Student: The target is the Rad51-like C-terminal domain-containing DNA recombination and repair protein from Hamiltosporidium, possibly just one domain of it.

Target sequence: MIYFQEDCFKEESLIEICTFPQIQINKLFLEMAKQKKKVFFMDTIGNIDLLIKHQNRNKEYECFRIFSISDFYDVCSILQSETGFYLFIDSITFVIEWNKYSIKPGEENHPKKIYNKLWDLIYSNNATIIVTNHYRPKLENGNKVYVPRLGNCFFRIISYRVLLKNNDNEIEYKVIVNDLNG

Starting minibinder: MITESDIFEEDIERVKQFIRRFARSIKEEAKRKLEKGKKGGKDEEKVKKTIKKDVEPNFKALFKIFGDYIAKVIGFDLDDIWYWLRLLVKALQ

In silico complex, binder last:
Amino acid sequence: MIYFQEDCFKEESLIEICTFPQIQINKLFLEMAKQKKKVFFMDTIGNIDLLIKHQNRNKEYECFRIFSISDFYDVCSILQSETGFYLFIDSITFVIEWNKYSIKPGEENHPKKIYNKLWDLIYSNNATIIVTNHYRPKLENGNKVYVPRLGNCFFRIISYRVLLKNNDNEIEYKVIVNDLNG
Amino acid sequence: MITESDIFEEDIERVKQFIRRFARSIKEEAKRKLEKGKKGGKDEEKVKKTIKKDVEPNFKALFKIFGDYIAKVIGFDLDDIWYWLRLLVKALQ
């Protein structure tokens, strides 16, 4: 199990967790959600929905299984009626990728609208949003390294970046704090 | 920096289970959308075409985001993975 000190994250911020397929991120999300009063999940991968249905303890969670950029905006509209909540999105990377396939003639293919919607929920609805992202390969000085997807445009809008990594049968993490979005 | 050894662990079965879960979740959603369209009185073949159009971007996203990862773990070329996923998409019909 990943030990995770979430105390260092401010509420009403955007938290990125960069993960990979071998990590049971759904269990981490449920552990983070355990002590929160009001929790919603957006599930793009199908990784969370079944776990929540079988984790019937003393806490009710609402999970939205979404399959398109339209579904993403529909759920955001529903959540605009709520205040003071945690929203877990697995994965924002899929939402951004779906956006590329929904472009109609005359529309710009920019993820800024998605990023603005997340921050609208944070500022106007007092949401704390935790999203997953994933890695991509990159050559740096002839060496293959892995960096978070979505580039600097995404990094500029997140408050915290958590980089998960594997160390000999254990999952470790590193937290990068971005003070610009506090 | 994050290196290949930092994120890559040979656990072929977990990667296979991830793919199977993803495909099953997509199939179940397509079924729900088909039933909703039938309840709404819409043309079934037109609803099926719309669902197929929605499903394809999900598999394309899977390959874009995780394809390199999956290929390394399974040991298949990315073209082999596209063949395998096309079989899964056909099962949605």

Tutor: All structures and outcomes here are predictions, with no measured affinity behind them.

Student: What does Asp6Glu+Leu62Ser+Phe66Tyr do to the binder? Asp6 meets target Lys165 and Asn166, Leu62 touches Phe94, and Phe66 nestles among Pro21, Phe94 and His134.

Tutor: The modelled interface deteriorates sharply. Glu6 only grazes Asn166, while Ser62 and Tyr66 keep their neighbours. Hydroxyls may suit this greasy patch poorly, but no single substitution can be blamed.

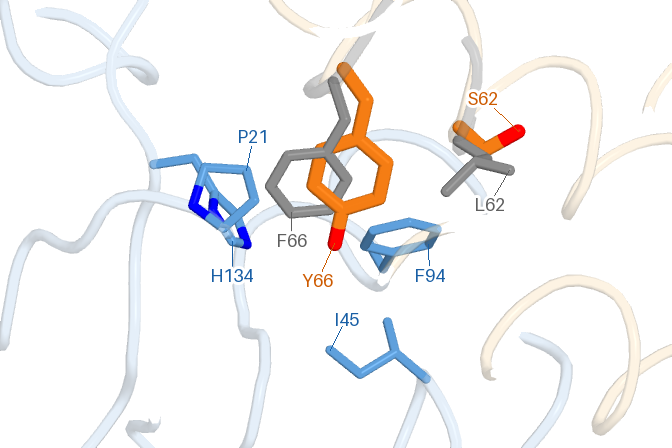
Phe66Tyr and Leu62Ser near Pro21, Ile45, Phe94 and His134, with old side chains gray, new ones orange and target residues blue. Each close-up shows one of several predicted models, with close polar atoms joined by dashes; the text follows the consensus of the predictions, so the two can differ.

Student: And Val15Ile, where the valine touches target Gln22?

Tutor: It is predicted to be harmless. The larger isoleucine also reaches Pro21, without evident benefit, so the starting design remains the baseline.

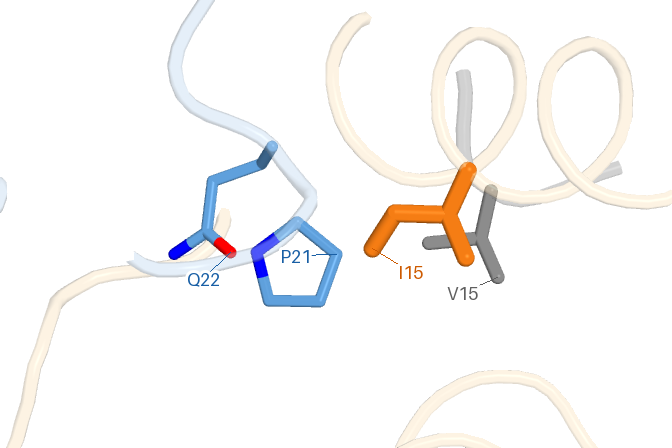
Val15Ile beside target Pro21 and Gln22.

Student: What about Arg21Phe+Phe66Asp+Asp68Glu? Arg21 hydrogen-bonds to target Asn47, Asp68 to Tyr146, and Phe66 sits against Pro21, Phe94 and His134.

Tutor: This is predicted to be very harmful, and the binder can no longer be placed reliably. Burying a charge at 66 is a plausible cause, though untested alone.

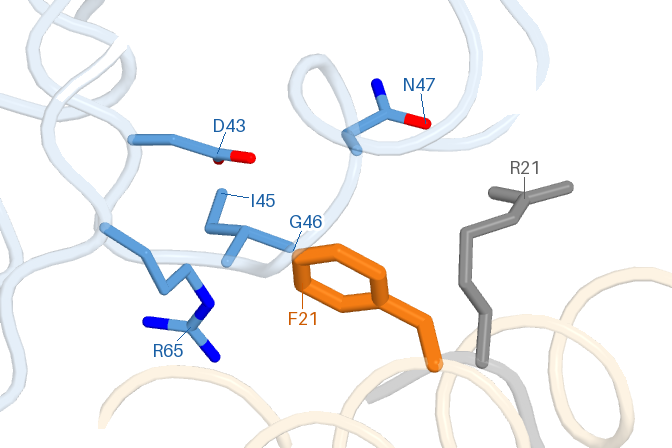
Arg21Phe, laid onto the earlier pose, near target Ile45, Asn47 and Arg65.

Student: Ser25 hydrogen-bonds to target Arg65. How does Ser25Asp fare?

Tutor: The modelled interface improves, and this variant becomes the baseline. Aspartate lies against Arg65 and forms a salt bridge, probably engaging it more fully than the short serine can.

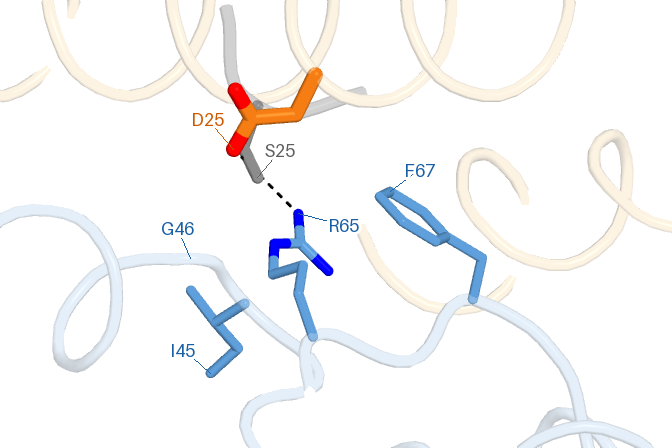
Ser25Asp with target Arg65 and Phe67.

Student: What of Arg21Gln? The arginine bonds to target Asn47 and touches Leu50.

Tutor: The prediction hardly moves. Glutamine keeps Leu50 but loses the hydrogen bond, which therefore seems dispensable.

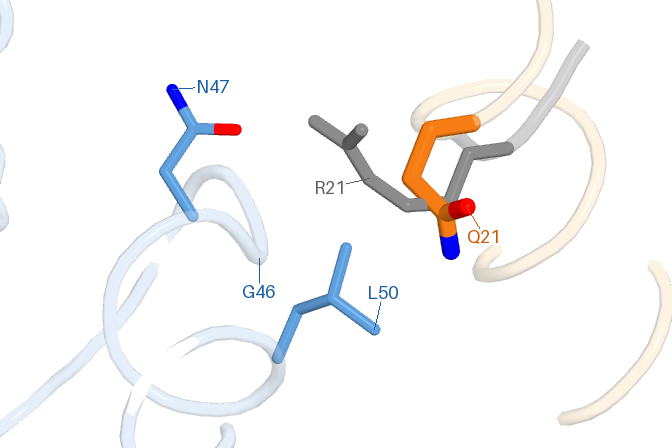
Arg21Gln near target Asn47 and Leu50.

Student: Suppose Asp25Gln replaces the aspartate paired with target Arg65?

Tutor: That is predicted to be harmless. Glutamine hydrogen-bonds to Arg65 and the Gly46 backbone, suggesting that a polar side chain longer than serine suffices, charged or not. The baseline keeps Asp25.

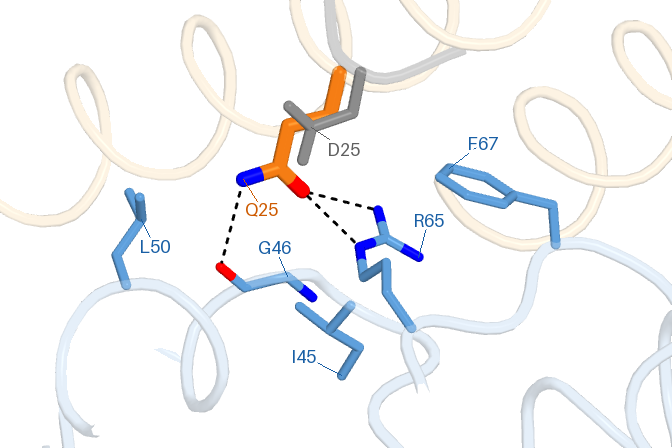
Asp25Gln with target Gly46 and Arg65.

Student: Lys60 rests against target Tyr101. What happens with Lys60Leu?

Tutor: The modelled interface holds steady. Leucine touches the same ring, so the contact probably relies on lysine's carbons more than its charge.

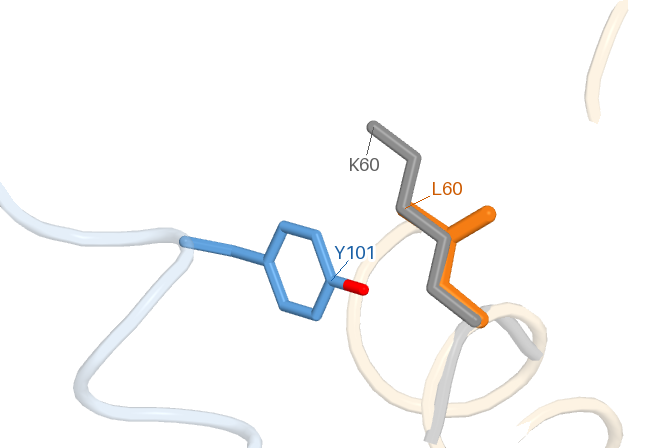
Lys60Leu beside target Tyr101.

Student: Next is Phe8Thr+Lys64Leu+Tyr69Phe. Phe8 meets target Gln22, Asn166, Asn169 and Ile171; Lys64 touches Glu97 and bonds through its backbone to Arg149; Tyr69 contacts Pro21 and Gln22.

Tutor: Together they are predicted to be harmless. Thr8 merely brushes Asn169, while Leu64 and Phe69 preserve their partners. Phe8's contacts look expendable, unless the other substitutions compensate.

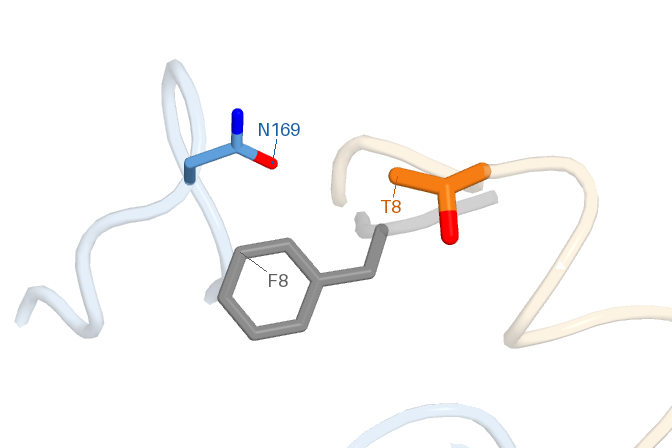
Phe8Thr near target Asn169, with the old binder laid onto the new pose.

Student: And Ile2Met? The binder's Ile2 touches target Tyr135, Tyr146 and Lys165, and pairs with the Tyr146 backbone.

Tutor: Little changes in the predicted outcome. Methionine retains only a faint touch on Tyr146, so this terminal loop apparently contributes little.

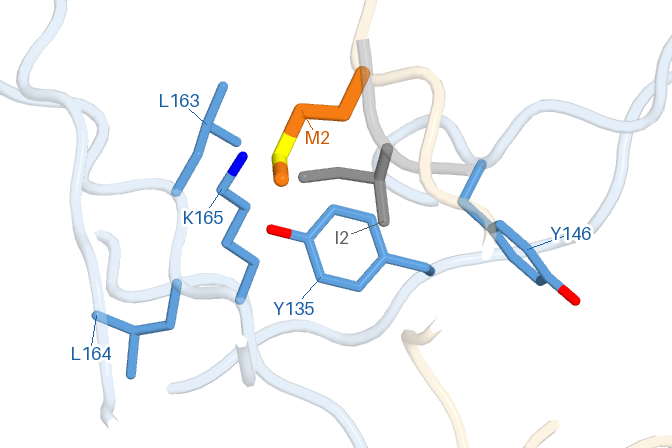
Ile2Met near target Tyr135, Tyr146 and Lys165.

Student: Ile65 sits against target Thr93, Phe94 and His134, its backbone bonded to Arg149. What does Ile65Val do?

Tutor: The modelled interface is about as good. Valine keeps those contacts, so a smaller hydrophobic side chain seems sufficient.

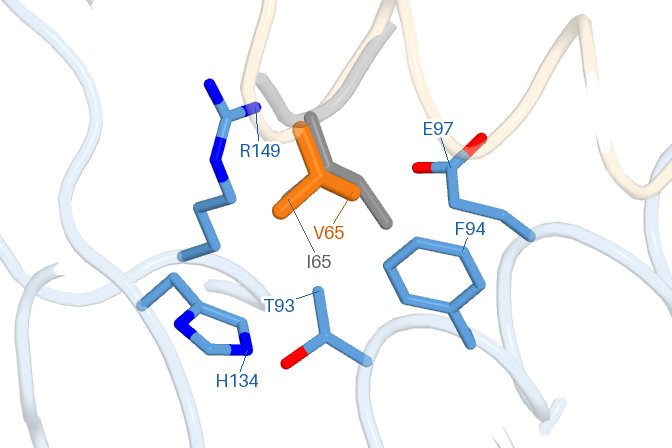
Ile65Val among target Thr93, Phe94, His134 and Arg149.

Student: And Ile65Asp, at that same site?

Tutor: It is predicted to be harmful. Aspartate hydrogen-bonds to target Thr93 and His134 and forms a salt bridge with Arg149, but these probably cannot repay the cost of stripping water from a charge beside Phe94.

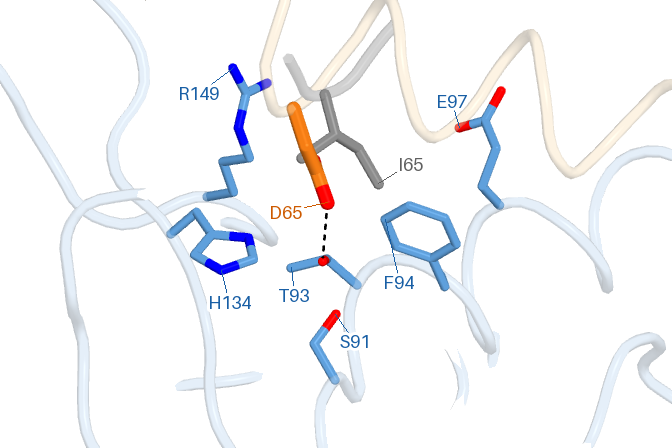
Ile65Asp with target Thr93, Phe94, His134 and Arg149.

Student: How about Ile7Phe, where the isoleucine contacts target Phe20 and Tyr146?

Tutor: The result is neutral in the model. Phenylalanine meets the same rings, and its extra bulk appears to add nothing.

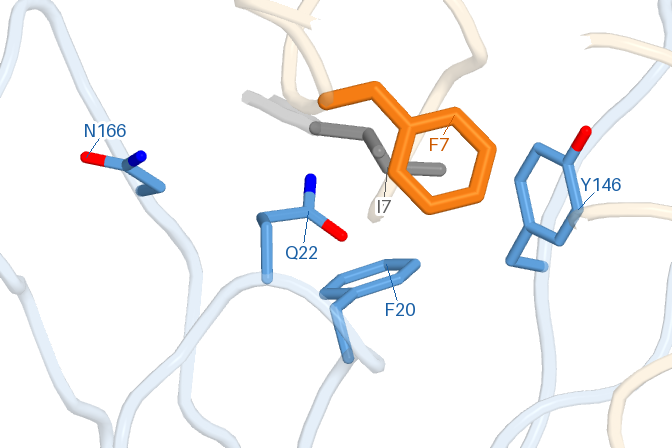
Ile7Phe near target Phe20 and Tyr146.

Student: Glu4 leans on target Tyr146 and hydrogen-bonds to it. What follows from Glu4Leu?

Tutor: It is predicted to be harmless, although the pose shifts. Leucine moves to the target's Ile2, Phe4 and Ile171, while the binder's own Ile2 leaves Tyr135 and Tyr146. This end of the binder seems loosely anchored.

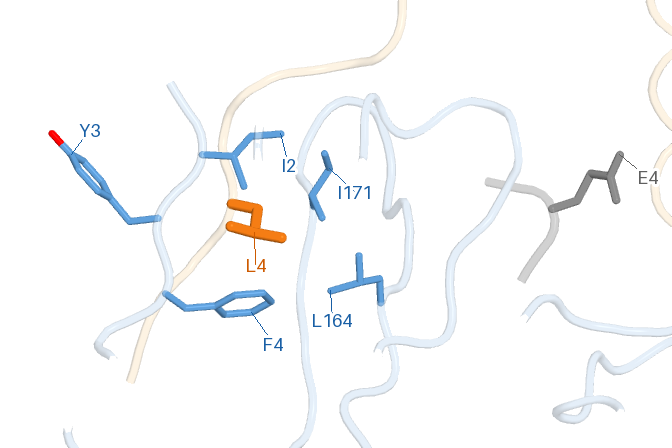
Glu4Leu near target Ile2, Phe4 and Ile171, with the old binder laid onto the new pose.

Student: What about Ser5Gly+Glu10Phe+Glu29Met? Ser5 skims target Asn166, Glu10 touches Gln22, and Glu29 lies on Phe67 near the similarly charged Asp71.

Tutor: The modelled interface neither improves nor deteriorates. Gly5 still skims Asn166, Phe10 adds Phe20 and Asn166, and Met29 keeps Phe67 without the repulsion. The contacts don't explain why no gain follows.

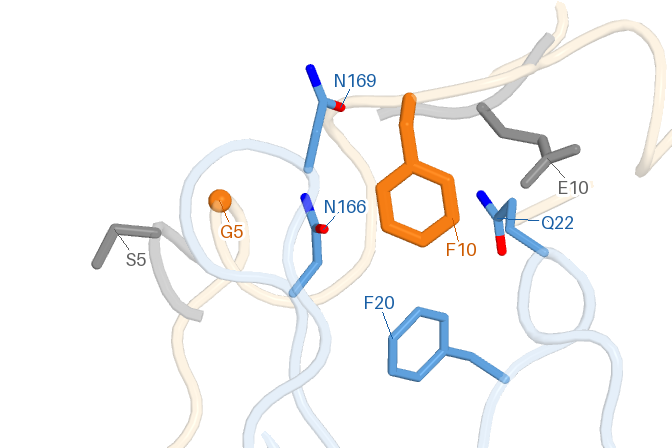
Glu10Phe and Ser5Gly near target Phe20, Gln22 and Asn166, with the old binder laid onto the new pose.

Student: And Ile2Ser+Val15Gly+Pro57Ala? Ile2 meets target Tyr135, Tyr146 and Lys165, Val15 has no stable partner in this baseline, and Pro57 touches Tyr101.

Tutor: The combination is predicted to be helpful and becomes the baseline. Ser2 and Gly15 make no lasting contact, and Ala57 keeps Tyr101. Binder Leu62 gains contact with Phe94, and Ile65 with Glu97. Replacing proline may let the second helix settle better, but credit cannot be assigned to one substitution.

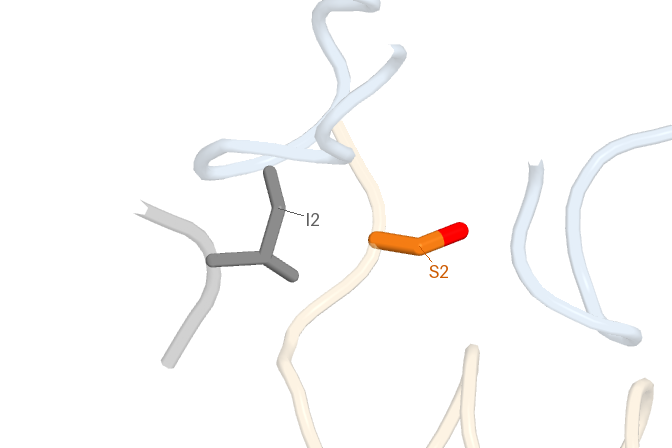
Ile2Ser, with the old binder laid onto the new pose and no target residue close enough to draw.

Student: How does Lys53Arg+Ile65Leu+Tyr69Phe compare? Lys53 grazes target Tyr101 and Ser102, Ile65 contacts Thr93, Phe94, Glu97 and His134, and Tyr69 touches Pro21.

Tutor: It is predicted to be harmless, leaving the baseline unchanged. Arg53 settles against Tyr101, Leu65 trades His134 for Arg149, and Phe69 adds Gln22. These conservative swaps probably preserve the existing fit.

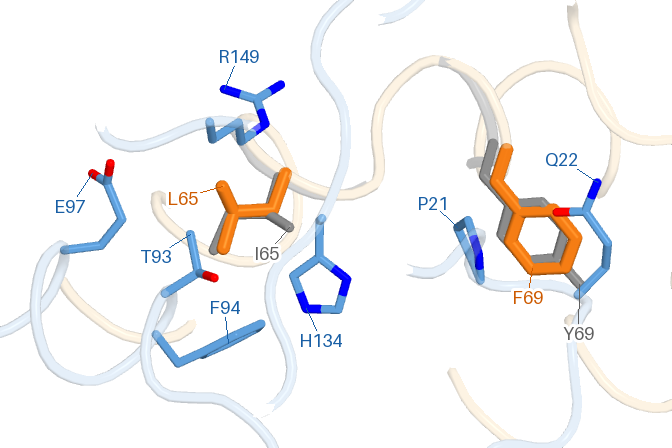
Ile65Leu and Tyr69Phe near target Pro21, Gln22, Phe94 and Arg149.

Student: Which design is best overall?

Tutor: The one carrying Ile2Ser+Val15Gly+Ser25Asp+Pro57Ala, whose interface is confidently predicted and improves on the start.

Final sequence: MSTESDIFEEDIERGKQFIRRFARDIKEEAKRKLEKGKKGGKDEEKVKKTIKKDVEANFKALFKIFGDYIAKVIGFDLDDIWYWLRLLVKALQ

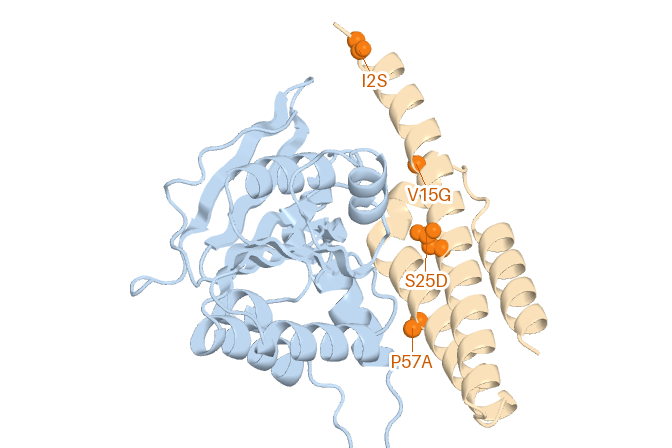
The final complex, with the target pale blue, the binder pale orange and side chains that differ from the start as orange spheres.

Student: So what does this target want from a binder?

Tutor: The predictions favor hydrophobic cover around target Phe94, supplied by binder Phe22, Ala61, Leu62, Ile65 and Phe66. Position 65 accepts valine, and leucine within a combination. Binder Phe18 covers target Ile45, Ile26 covers Phe67, and Asn58 hydrogen-bonds to Trp98 and the Phe67 backbone, though none of these is varied.

Facing target Arg65, the model prefers aspartate or glutamine at binder position 25. Against Tyr101, lysine or leucine serves at 60, and alanine at 57 belongs to an improved combination. The binder's N-terminal contacts appear largely optional.

The predictions argue against aspartate at 65, even with a salt bridge available, and, less certainly, against making 62 or 66 more polar. Extra contacts alone are no assurance of better predicted binding.